Interviewer: What is the target, and where is the site?

Designer: It is a VOC family protein from Paracoccus. Our nanobody is modelled against a helix, nearby strands and a loop.

Interviewer: The target sequence is: MKVEKPDPSSELIDHIHLRTANFDLSCPFYIAIFDAMGRGSALHKGRDWLEIGAFYLEQAEPTLRPSSIHLCFRARSRDEVEAFHREGLKAGGRDNGLPGLRDYHPGYYAAFLLDPDGNNIEAKFDERTDQDDL

The starting nanobody is: EVQLVESGGGLVKPGGSLRLSCAASGFTFSSFPMAWFRQAPGKEREFVSAISTDGKTYYADSVKGRFTISRDNAKNSLYLQMNSLRAEDTAVYYCAANDPDYYGGGLYYWGQGTLVTVSS

Predicted structure:
């Protein structure tokens, strides 16, 4: 049993479920960005759905609106943030913020893409030194 | 007031070179990630190259190895050296500054553009 970290807010969100207007466009985008961030082997998919961990994507029913949200995925390095942006652009994403440091807090390195539905998808690497091992 | 003014566009033969410049004012240039985008007639604006605040560069695959982005923070200037130009590089080139203070990304300032024509 792992020693717990006392941050009750880290357990609040159980899962995220996005509905896309066009799974044929969104699926390659999400595969590309998760591969770029080194997580492609954890991904499972079917004809009109995709999942990785607590993230789910599926084709919206014709009468329902697709999801509209900002999501931030954790990257493990600046290189992963940059690869996210590069590979997501190739796979049907649109630029919404270049790789770089943000003034939100010290060490906030991030990039942003719009997915095929227009959701603002972010990759962030947190460089704050109180947790660094070198 | 934020201003970005591009220059250096023109007509050049295939295989030739051009150097684009962008003069920036009205913001702390050294704090902004900077980029070049381009837009060919009838197409959407597309990413060309970016340079971070610490000087790391990156390029769209279509221009990698032929184009070099650089910045001079003392002169508040961004550059794009374009070599081995091809007809498909014909476009209006835009200087862009990505505001690092805007939460959620997506806020850019744009120049007016400078036309590059690659033609026999």
């Amino acid at each position: 049993m792992k020693v717990e970290k006392p941050d009750p807010s880290s357990e609040l969100i159980d899962h995220i479920h996005l509905r896309t207007a066009n799974f044929d466009l969104s699926c390659p985008f999400y595969i590309a960005i998760f591969d770029a961030m080194g997580r492609g082997s954890a991904l499972h998919k079917g004809r009109d759905w995709l999942e990785i961990g607590a993230f789910y994507l599926e084709q919206a029913e014709p009468t329902l609106r697709p999801s509209s949200i900002h999501l931030c995925f954790r990257a493990r390095s600046r290189d992963e943030v940059e690869a996210f942006h590069r590979e997501g652009l190739k796979a049907g994403g649109r630029d919404n913020g270049l790789p770089g440091l943000r003034d939100y807090h010290p060490g906030y390195y991030a990039a942003f893409l719009l997915d095929p539905d227009g959701n603002n998808i972010e990759a962030k690497f947190d460089e704050r030194t109180d947790q660094d091992d070198l | 007031e934020v201003q970005l003014v591009e220059s250096g566009g023109g007509l050049v033969k295939p295989g030739g070179s051009l150097r684009l410049s962008c003069a920036a004012s009205g913001f702390t240039f050294s704090s902004f990630p900077m980029a070049w985008f381009r837009q060919a007639p009838g197409k959407e604006r597309e990413f060309v190259s970016a340079i971070s605040t610490d000087g790391k560069t990156y390029y769209a695959d279509s221009v990698k190895g032929r184009f070099t982005i650089s910045r001079d923070n003392a002169k508040n200037s961004l550059y794009l050296q374009m070599n081995s130009l091809r007809a498909e590089d014909t476009a209006v080139y835009y200087c862009a500054a990505n505001d690092p203070d805007y939460y959620g990304g997506g806020l850019y300032y744009w120049g007016q553009g400078t036309l590059v024509t690659v033609s026999s």

How should I read the comparisons?

Designer: Structures and binding changes alike are computed predictions, not observations. Each mutant is built on the running best and replaces it only if it ranks higher. Numbering is sequential along each chain, not an antibody scheme.

Interviewer: Would ordering Gly105→Trp with Gly106→Tyr give me a better binder?

Designer: No, a far worse one is predicted. These CDR3 glycines make backbone hydrogen bonds to target Tyr104 and Asn96, respectively. The mutant cannot be placed reliably, so crowding by the rings is only a guess.

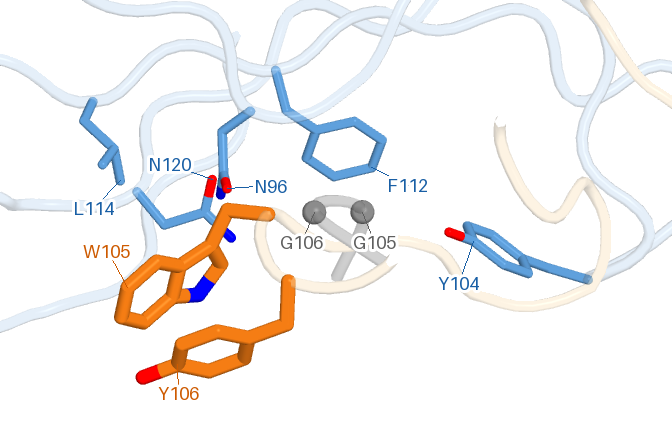
Gly105→Trp and Gly106→Tyr overlaid on the earlier pose, with old residues gray, new ones orange, and target residues, including Asn96 and Tyr104, blue. Dashes in these pictures mark polar contacts in a single prediction; the discussion ignores those that don't recur across predictions.

Interviewer: Does Lys56→Arg with Asp101→Ser push affinity up or down?

Designer: Sharply up, in the prediction, and both carry forward. In CDR2, Arg56 keeps lysine's salt bridges to target Asp79 and Glu82 and adds packing against target Arg78. In CDR3, Ser101 still touches target Asp103 but removes a like-charge pairing. This mutant alone cannot divide the credit.

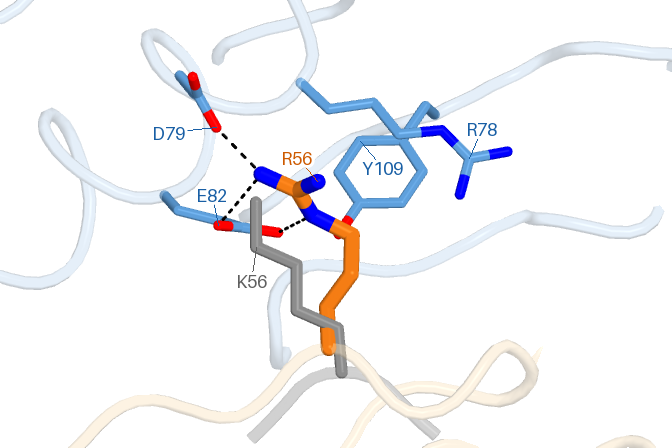
Lys56→Arg beside target Arg78, Asp79 and Glu82.

Interviewer: Predict the consequence of Tyr108→Lys for target engagement.

Designer: Probably much weaker engagement. This CDR3 tyrosine lies against target Gly97 and Leu98, hydrogen-bonding to their backbone and to target Asp95. Lysine presumably cannot replace that combination of ring and hydroxyl, though the mutant's placement is uncertain.

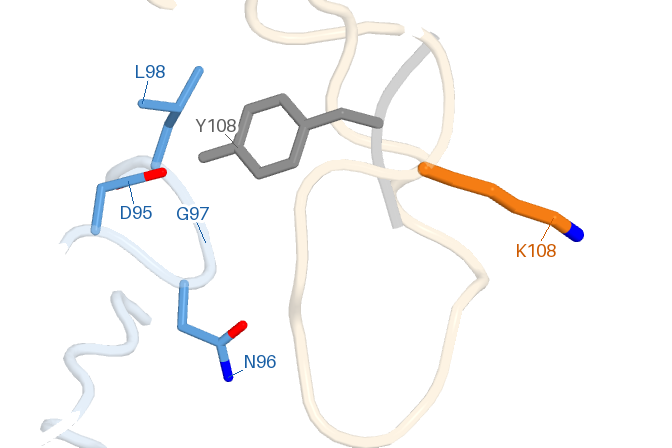
Tyr108→Lys beside target Asp95, Gly97 and Leu98.

Interviewer: Does binding rise after Pro33→Met?

Designer: No, predicted binding stays about flat. This CDR1 proline rests on target Leu98. Methionine keeps that contact and also reaches target Gly100 and Arg102, without evident benefit, so proline stays.

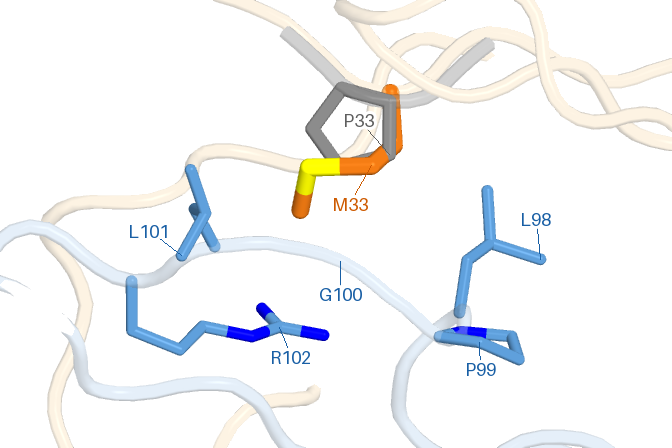
Pro33→Met beside target Leu98, Gly100 and Arg102.

Interviewer: Say we engineer in Gly106→Gln. Gain, loss, or no real change?

Designer: A predicted loss. The backbone hydrogen bond to target Asn96 survives, so the contacts don't explain it. Perhaps the loop needs a conformation that glycine adopts more easily.

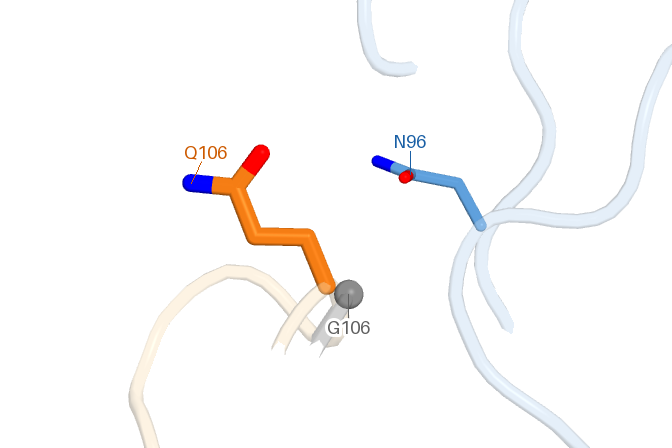
Gly106→Gln beside target Asn96.

Interviewer: Tell me if Tyr58→Leu compromises binding.

Designer: It doesn't; it strengthens modelled binding and joins the running best. This CDR2 tyrosine touches target His85 and Pro99 and hydrogen-bonds to the histidine. Leucine keeps only the proline contact here, so a smaller hydrophobic side chain may simply fit more comfortably.

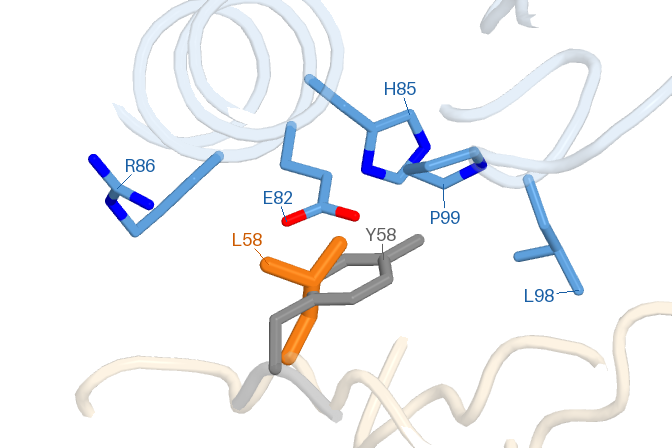
Tyr58→Leu beside target His85, Arg86 and Pro99.

Interviewer: Would Gly104→Pro with Tyr108→Ala give me a better binder?

Designer: No, a much worse one is expected. In CDR3, Pro104 keeps glycine's backbone hydrogen bond to target Asn120 and meets target His70, but loses the bond to target Tyr104. Ala108 gives up the tyrosine's packing and hydrogen bonds. Either substitution could be responsible.

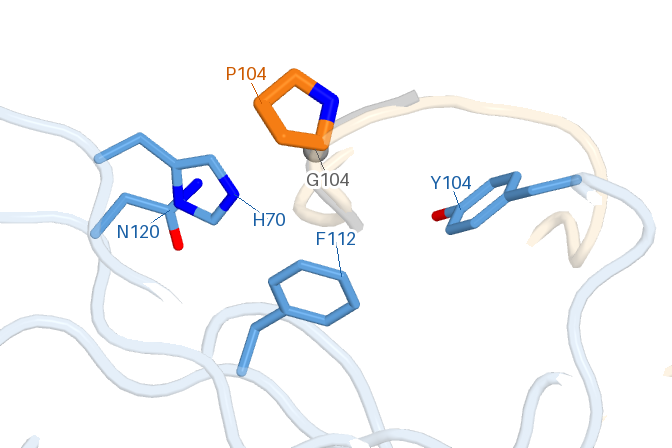
Gly104→Pro beside target His70, Tyr104 and Asn120.

Interviewer: I'd welcome your opinion on whether Pro100→Gln moves affinity up or down.

Designer: Far down, by prediction. This CDR3 position keeps its backbone hydrogen bond to target Asp103, but both it and binder Ser101 stop packing there. Binder Gly104 also loses its bond to target Tyr104. Proline's rigidity may hold the loop in shape.

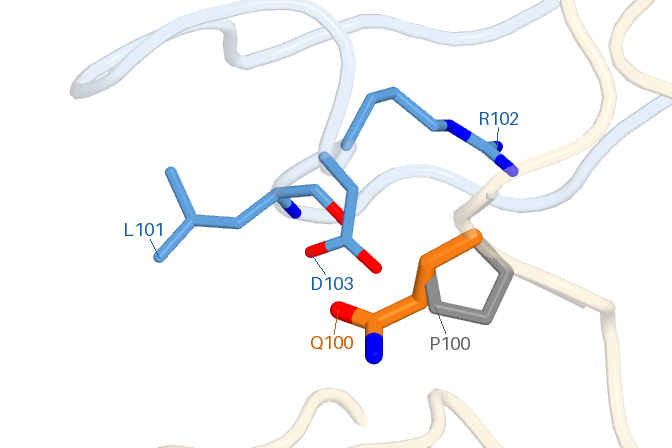
Pro100→Gln beside target Leu101, Arg102 and Asp103.

Interviewer: What do you predict for engagement after Ser101→Asp?

Designer: Probably weaker engagement. Restoring aspartate puts a negative charge back beside target Asp103, and binder Pro100 loses its packing there. This isolates position 101 and suggests that neutral serine helps by avoiding repulsion.

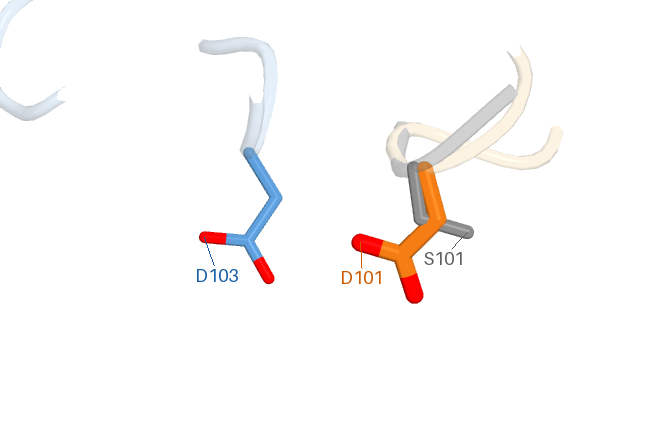
Ser101→Asp beside target Asp103.

Interviewer: Determine whether binding rises after Pro100→Tyr.

Designer: No, computed binding falls steeply. There is no dependable structure to show what becomes of proline's contacts with target Asp103. As with glutamine, losing the backbone constraint is a plausible cause.

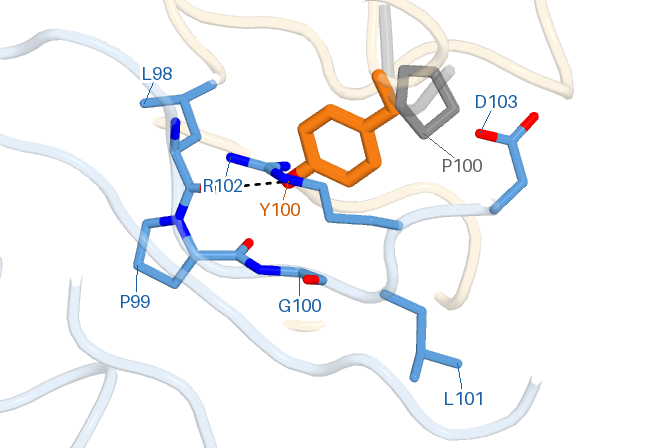
Pro100→Tyr beside the target loop from Leu98 to Asp103.

Interviewer: Suppose we introduce Thr53→Ser. Gain, loss, or no real change?

Designer: A predicted gain, and it carries forward. This CDR2 threonine has no consistent target contact, and serine only grazes target Leu101. Binder Arg56 gains packing against target Tyr109, so dropping the methyl group may help indirectly by letting the loop settle.

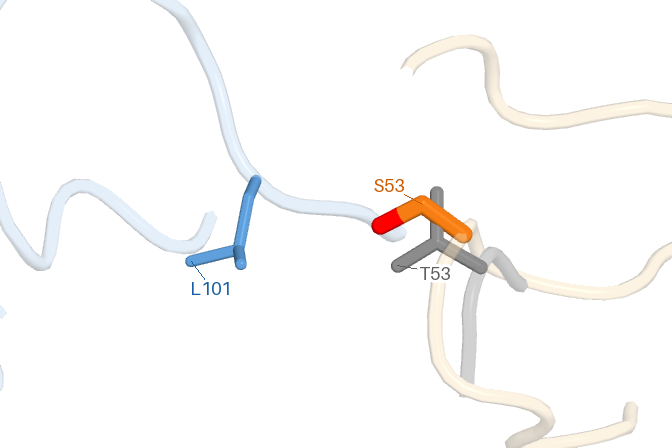
Thr53→Ser beside target Leu101.

Interviewer: Does Gly105→Tyr compromise binding?

Designer: Yes, predicted binding suffers. Glycine lightly brushes target Asn96, Gly97, Arg102, Tyr104 and Phe112, whereas tyrosine just skims target Asn96 and Asn120. The ring seems to find no useful pocket and may disturb the loop.

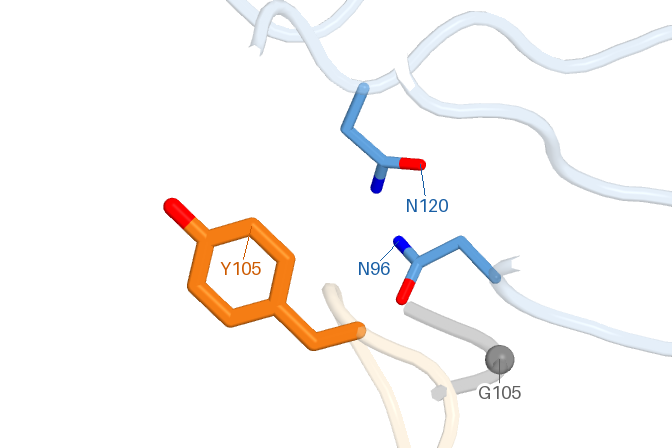
Gly105→Tyr beside target Asn96 and Asn120, with the old binder overlaid on the new pose.

Interviewer: Would ordering Leu58→Trp improve on what I have now?

Designer: No, it is modelled as a worse binder. In the running best, leucine nestles against target His85, Arg86 and Pro99. Tryptophan touches target Glu82 and Pro99 instead, and binder Arg56 loses contact with target Tyr109. Like tyrosine, it may be too bulky here.

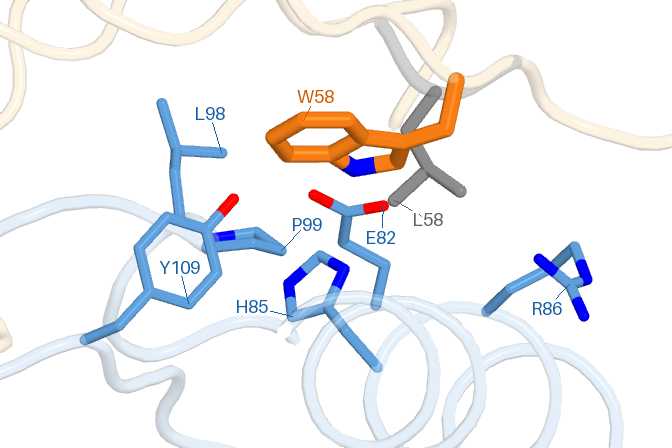
Leu58→Trp beside target Glu82, His85, Arg86 and Pro99.

Interviewer: Which way does Tyr103→Trp push affinity?

Designer: Neither direction, the prediction suggests, so tyrosine stays. Both rings at this CDR3 position lean on target Tyr104, and the larger one apparently adds little.

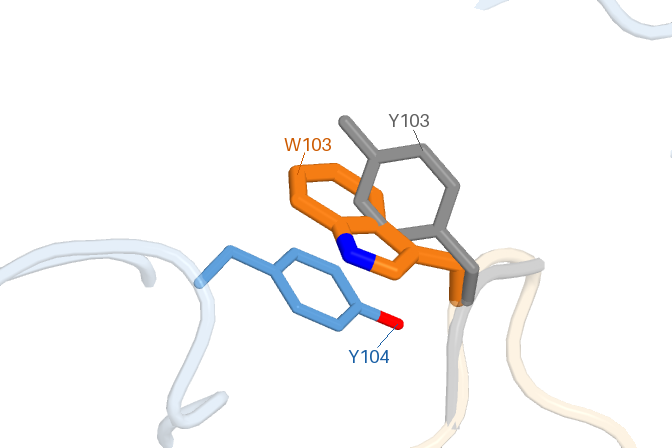
Tyr103→Trp beside target Tyr104.

Interviewer: Predict what Asn98→Ser does to engagement.

Designer: Probably much weaker engagement. Serine retains this CDR3 asparagine's hydrogen bond to target Arg102 and contact with target Leu98. It loses the bond to that leucine's backbone and the packing against target Gly97, while binder Arg56 leaves target Tyr109. Serine seems too short to bridge the same partners.

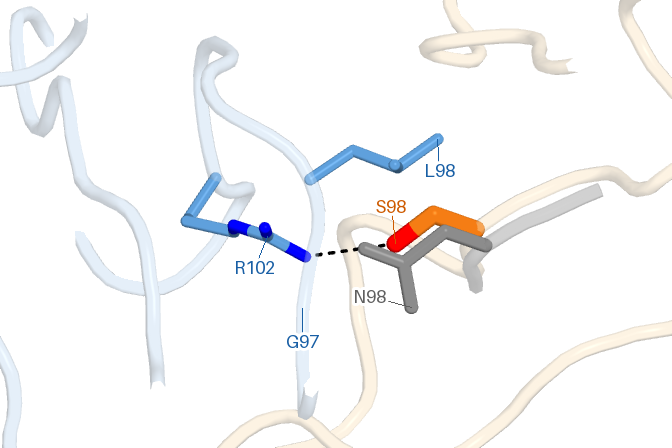
Asn98→Ser beside target Gly97, Leu98 and Arg102.

Interviewer: Does binding rise after Tyr103→Phe with Gly106→Asp?

Designer: No, it is predicted to fall a long way. Phe103 still meets target Tyr104. Asp106 keeps its backbone bond and adds contacts, including a salt bridge to target Arg102, but sits near the like-charged target Asp95. Binder Pro33 and Ala35 lose target Leu98, and binder Phe37 loses target Asp95. I suspect the aspartate, but neither substitution is isolated.

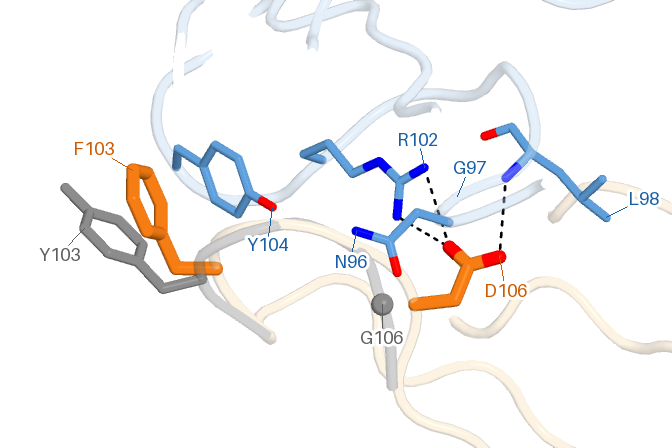
Tyr103→Phe and Gly106→Asp beside target Asn96, Leu98, Arg102 and Tyr104.

Interviewer: Tell me if Pro33→Arg compromises binding.

Designer: Yes, severely, according to the prediction. Proline rests on target Leu98, while the mutant has no trustworthy placement. Since methionine is tolerated, the trouble may be positive charge near target Leu98 and Arg102 more than size.

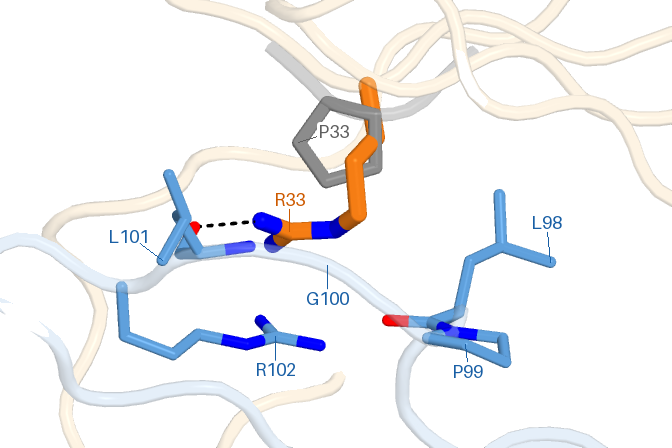
Pro33→Arg beside target Leu98, Gly100 and Arg102.

Interviewer: Which design ranks highest overall?

Designer: The one carrying Thr53→Ser, Lys56→Arg, Tyr58→Leu and Asp101→Ser. It has a confidently modelled interface and is predicted to bind far better than the start.

Its sequence is: EVQLVESGGGLVKPGGSLRLSCAASGFTFSSFPMAWFRQAPGKEREFVSAISSDGRTLYADSVKGRFTISRDNAKNSLYLQMNSLRAEDTAVYYCAANDPSYYGGGLYYWGQGTLVTVSS

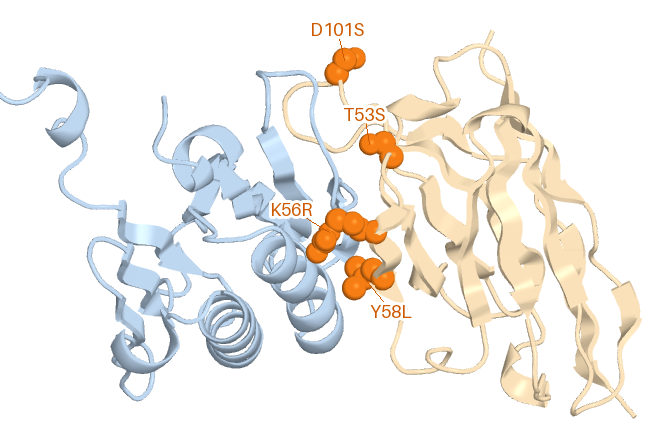
The final complex, with the target pale blue, the binder pale orange, and side chains that differ from the start as orange spheres.

Interviewer: What does this target want from a binder?

Designer: The predictions favor a CDR3 that follows the target from Asp95 to Tyr104. On the binder, that means Asn98 and Tyr108 for hydrogen bonds and packing, rigid Pro100, neutral Ser101 and an aromatic ring at 103. Glycine is preferred at 105 and 106, and possibly at 104.

Against the helix, they favor a CDR2 with complementary charges, Asp54 facing target Arg78 and Arg56 facing target Asp79 and Glu82, although arginine's advantage over lysine is never isolated. They also favor compact, hydrophobic Leu58 and small Ser53. Binder Pro33 and Ala35 cover target Leu98, while framework Phe37, Phe47 and Asp61 meet target Asp95, Leu89 and Lys90, respectively.

They disfavor negative charge beside target Asp103, arginine at binder position 33, large rings at 58 or 105, and new contacts that come at the expense of the packing around target Leu98.